Student: What is the target, and where does the binder sit?

Tutor: It is PITH domain-containing protein 1 from Dictyostelium discoideum. A three-helix minibinder lies against one of its loops and the neighbouring strands. All structures and outcomes here are predictions, not measurements.

Student: The target reads: MAHQCNDSSHSHGVDDGIEYSLNRYLDTGTITCLNEKVKGSVRHIFKSWEDRHDLKHFVESCDDEELIINIPFGAVTQIKSIIIIGGDGGSSPNKMKAYINNSNIDFGNINSFACTQEWNLHEDFEGQIGYSTKPTKFNNINHLTLYFPSNFGSPTTKIYFIALKGVYTSAKREIVNTVYESKPQLQDHKSDIFNGVSHDLS

The starting binder reads: SELLRNEEAMDELWDEIMDNAPILPSSVLEELMDQLWMFFDKFLELIEQILASDDPEERRRLMAEINALFDEFAGIIKAKIQEYKNQ

How do they meet?

Tutor: From binder helix 1, W14 lies across target Q117, S132, T133 and K134, while E7, M10 and D11 surround target T136. From helix 2, L36, W37 and F40 gather around target P135. Each design mutates the template, meaning the best binder so far.

Student: What do M10H and M33N do?

Tutor: The modelled interface deteriorates sharply. H10 still touches target T136, and N33, in helix 2, keeps methionine's contact with target S132 while adding hydrogen bonds to it and the target K80 backbone. But the binder sits differently, perhaps because polar groups replace two flexible, greasy side chains.

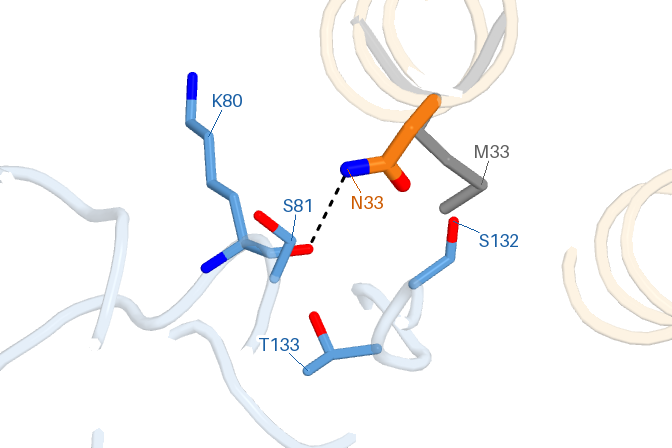
M33N near target K80 and S132, with the old side chain gray, the new one orange and target residues blue. Only one of the repeated predictions is pictured each time, with dashes for its possible hydrogen bonds; the description keeps to bonds found in a majority of the models.

Student: And L36V with F40Y?

Tutor: This brings a large deterioration. Both positions keep their partners, and the tyrosine adds a hydrogen bond to target N139. However, the binder shifts, and its W14 loses target Q117 and a hydrogen bond to the T133 backbone. The local gain may not cover those losses.

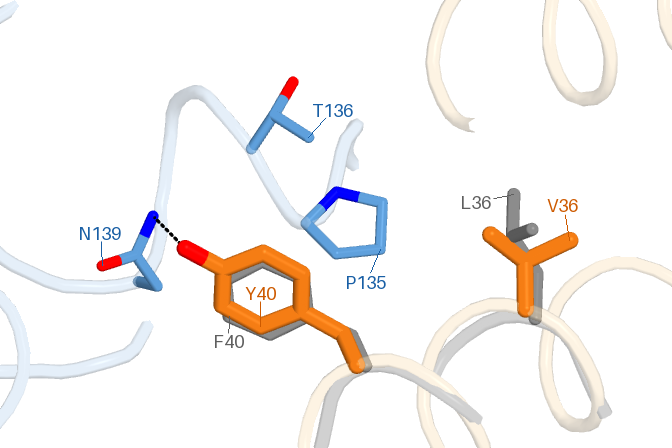
F40Y and L36V beside target P135, T136 and N139.

Student: What about W14F with A52E?

Tutor: The modelled interface deteriorates. Phenylalanine lacks tryptophan's ring NH, so the bond to target T133 disappears, as does the Q117 contact. Position 52 in helix 2, previously free, grazes target K183, and binder W37 slips off target Q78 and P135. Either mutation could be responsible.

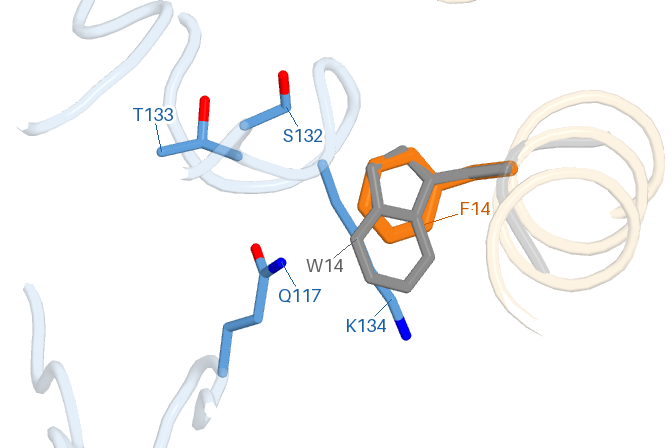
W14F with target Q117, S132, T133 and K134.

Student: How do W14Q and E48W fare?

Tutor: The interface deteriorates greatly in the model. Q14 leaves tryptophan's place along target S132 and T133 and hydrogen-bonds to T136. W48, in helix 2, reaches target I175 and V179, where glutamate had no steady partner. These gains may not replace a broad ring at 14.

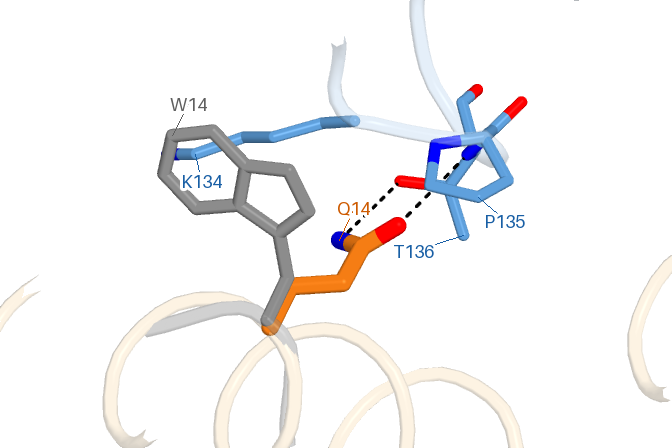
W14Q beside target K134, P135 and T136.

Student: What happens with W14D and W37E?

Tutor: A severe deterioration follows, with a different binding arrangement. D14 forms a salt bridge with target K137, and E37 with target K172, abandoning tryptophan's patch around Q78, K80 and P135. Small acids probably cannot cover the surface those rings did.

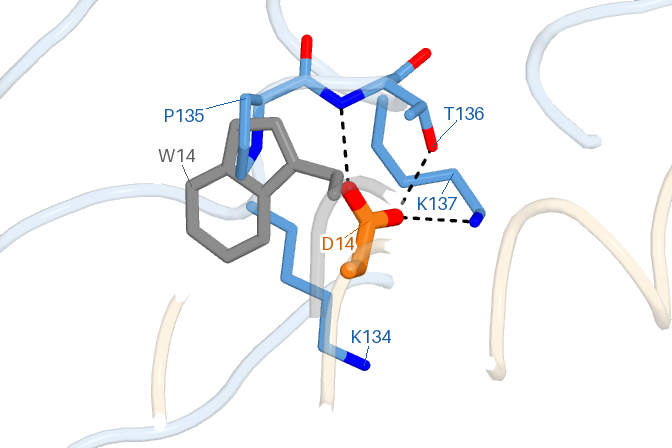
W14D near target K134, T136 and K137.

Student: And A9E with M10Q?

Tutor: The modelled interface improves, and this becomes the template. Position 9 has no stable contact before or after, and Q10 touches target T136 as methionine did, so the local contacts don't explain it. Elsewhere, binder D41 gains a salt bridge with target R173, and binder D34 moves away from the like-charged target E19.

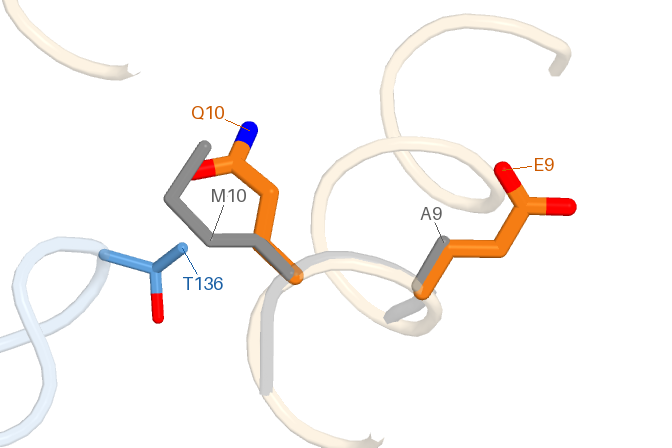
M10Q and A9E with target T136.

Student: What comes of M18Q with E65I?

Tutor: The modelled interface is essentially unchanged, so the template stays. In helix 1, Q18 hydrogen-bonds to target S132, which methionine only brushed, while position 65 in helix 3 remains out of contact. Binder D15 loses its salt bridge to target K134, possibly offsetting the gain.

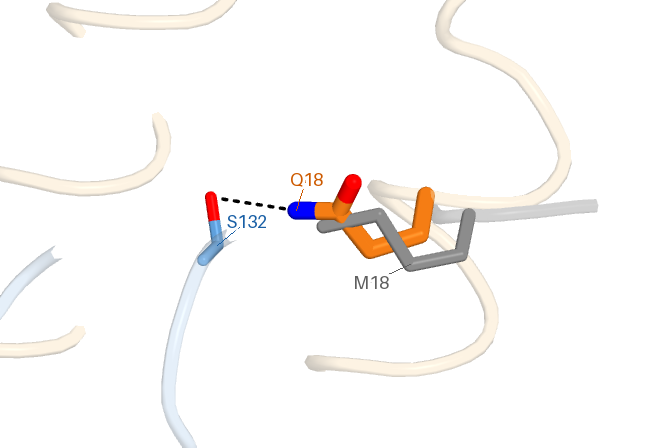
M18Q beside target S132.

Student: How about D11E with W14E?

Tutor: Together they make the modelled interface deteriorate. E11 keeps aspartate's salt bridge to target K137 but loses its hydrogen bond to T136. E14 bonds to target T136 and gives up Q117, S132 and T133, again suggesting that hydrogen bonds substitute poorly for a ring.

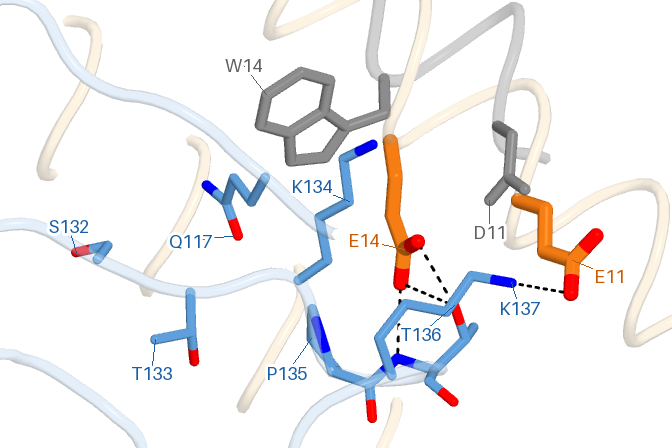
W14E and D11E with target Q117 and S132 through K137.

Student: What does F40L do alone?

Tutor: It improves the modelled interface slightly and joins the template. Leucine retains target P135 and N139 but lets go of T136, and the salt bridge from binder D41 to target R173 is lost. A smaller hydrophobic side chain appears sufficient here.

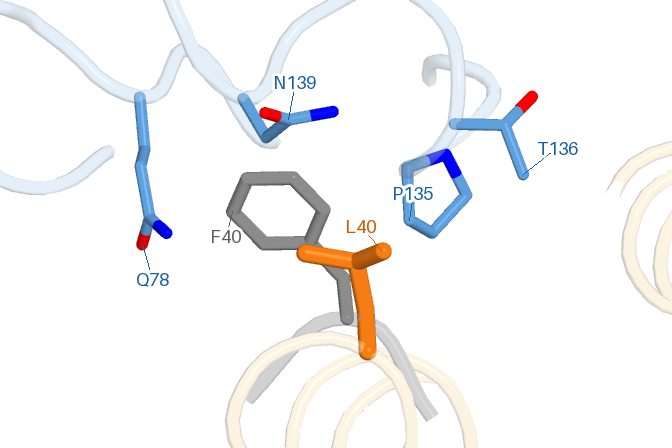
F40L among target P135, T136 and N139.

Student: And D41Q?

Tutor: The modelled interface deteriorates badly. Either side chain hydrogen-bonds from helix 2 to target Q78, so that bond is no explanation. The binder shifts, and its M18 leaves target S132. Aspartate's shorter reach or its charge may matter, given the earlier pairing with target R173.

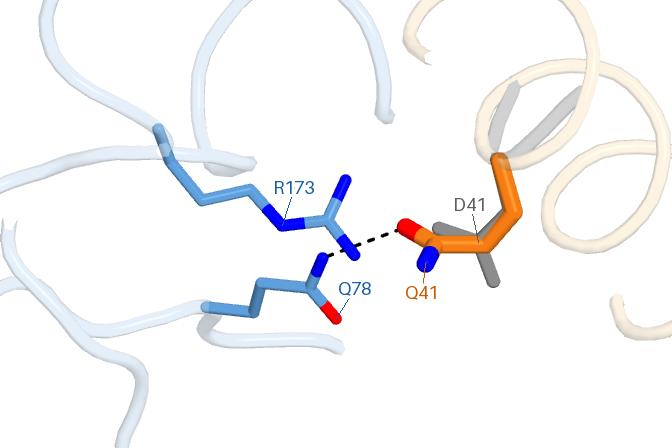
D41Q with target Q78 and R173.

Student: What follows from L3Y and R59T?

Tutor: The deterioration is large. Neither position had a steady partner; now Y3 in helix 1 meets target D192, and T59 in helix 3 meets target K190. Meanwhile binder W14 and M18 lose target S132, so the outlying contacts may come at the centre's expense.

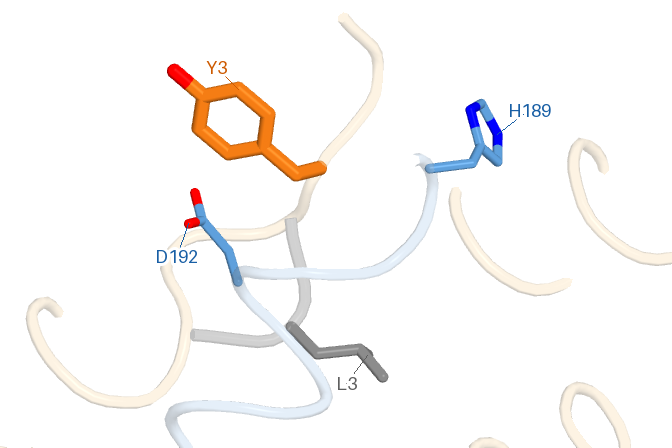
L3Y near target H189 and D192.

Student: What about M18T with I50V?

Tutor: Here the modelled interface deteriorates steeply. The shorter T18 no longer reaches target S132, and V50 in helix 2 gains only a glancing touch on target H189. Binder W14 also loses its bond to target T133. Threonine suits helices less well than methionine, which may contribute.

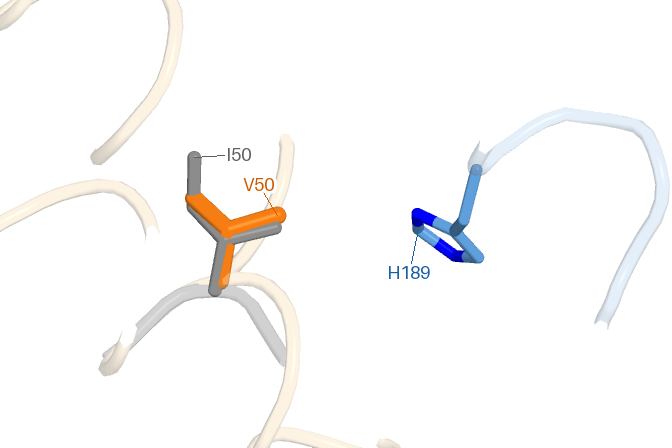
I50V beside target H189.

Student: And L3I with W14H?

Tutor: The modelled interface holds about level, and the template is kept. Of tryptophan's partners, histidine retains only target K134, while I3 gains target G196. New contacts near the binder's N-terminus may compensate for the smaller ring.

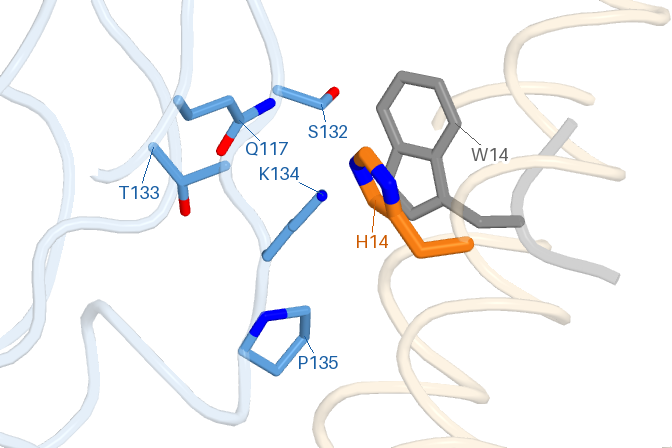
W14H with target Q117 and S132 through P135.

Student: How does E48Y fare?

Tutor: There is a slight deterioration. Tyrosine rests against target Y180, where glutamate had no lasting contact, but binder M18 loses target S132. As with tryptophan, a ring here brings no evident benefit.

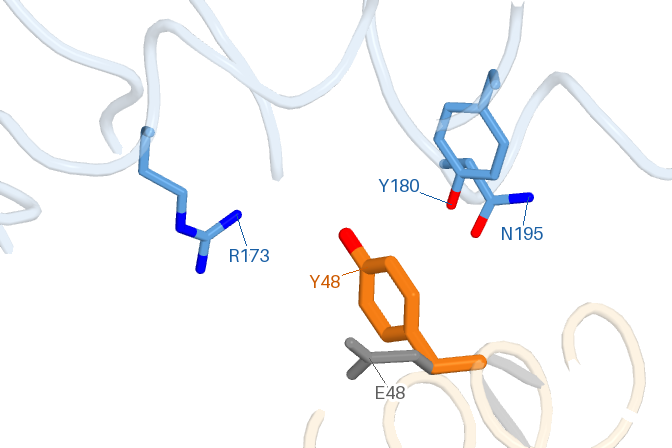
E48Y near target R173, Y180 and N195.

Student: What do E7I and W14F do together?

Tutor: The modelled interface improves slightly, and both enter the template. I7 touches target T136 as glutamate did, perhaps suiting its methyl group better. F14 covers the same target residues as tryptophan, without the hydrogen bond. Since W14F accompanied a deterioration earlier, context seems to matter, and neither mutation earns the credit alone.

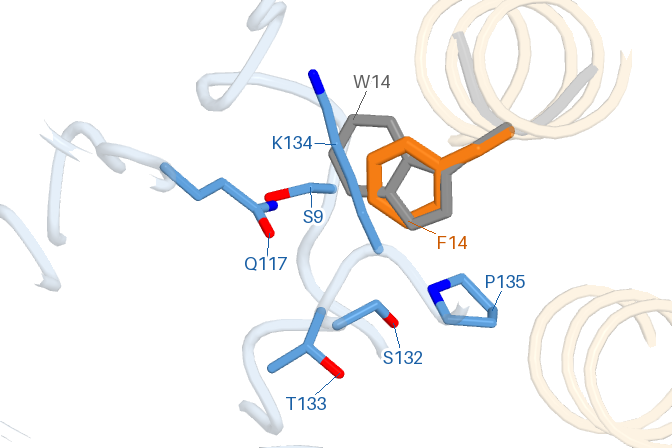
W14F against target Q117, S132, T133 and K134.

Student: And L3M with W37S?

Tutor: The modelled interface deteriorates heavily. Position 3 trades target L201 for V197. W37 spanned target Q78, K80, P135, F138 and N139, whereas serine scarcely reaches P135. That lost coverage is the likelier cause.

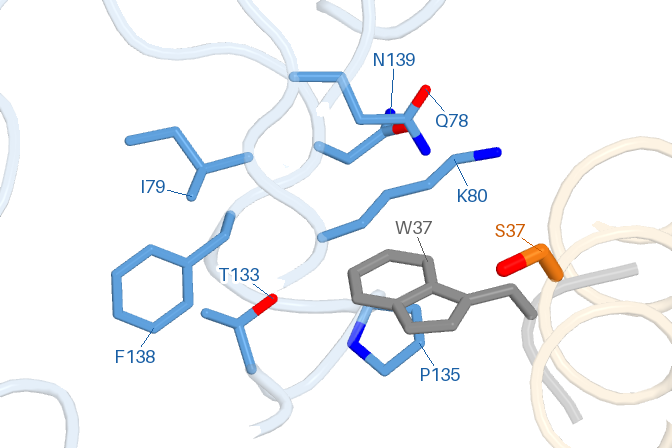
W37S among target Q78, K80, P135, F138 and N139.

Student: What about L4R with I7R?

Tutor: The modelled interface probably deteriorates. In helix 1, R4 loses leucine's contact with target S198, and R7 leaves target T136 and sits near K137, where the positive charges may repel.

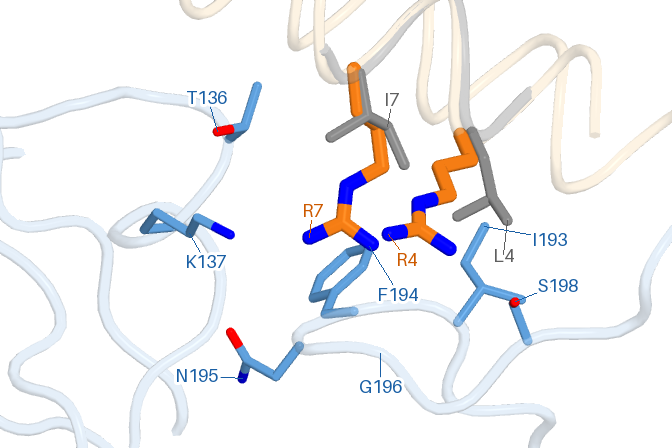
I7R and L4R with target T136, K137 and S198.

Student: Which design is best overall?

Tutor: The one carrying E7I, A9E, M10Q, W14F and F40L, whose modelled interface is confident and greatly improved over the start: SELLRNIEEQDELFDEIMDNAPILPSSVLEELMDQLWMFLDKFLELIEQILASDDPEERRRLMAEINALFDEFAGIIKAKIQEYKNQ

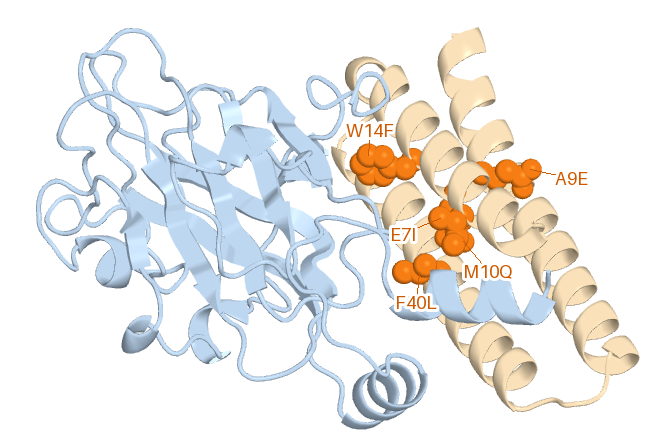
The final complex, with the target pale blue, the binder pale orange and side chains that differ from the start as orange spheres.

Student: So what does this target want from a binder?

Tutor: The predictions favor hydrophobic coverage of the target from S132 to N139. On the binder, that means tryptophan at 37, an aromatic ring at 14, leucine at 36 and 40, and methionine at 18 and 33. They also favor binder I7, Q10 and D11 around target T136, and aspartate over glutamine at 41, facing target Q78. At the edge, binder L3, L4, I47 and L51 meet the target's C-terminal helical stretch.

They disfavor small polar or acidic replacements at 14 and 37, outlying contacts gained at the cost of central ones, and probably positive charge near target K137. Most of these preferences come from paired mutations, so those at 40 and 41 have the most direct support.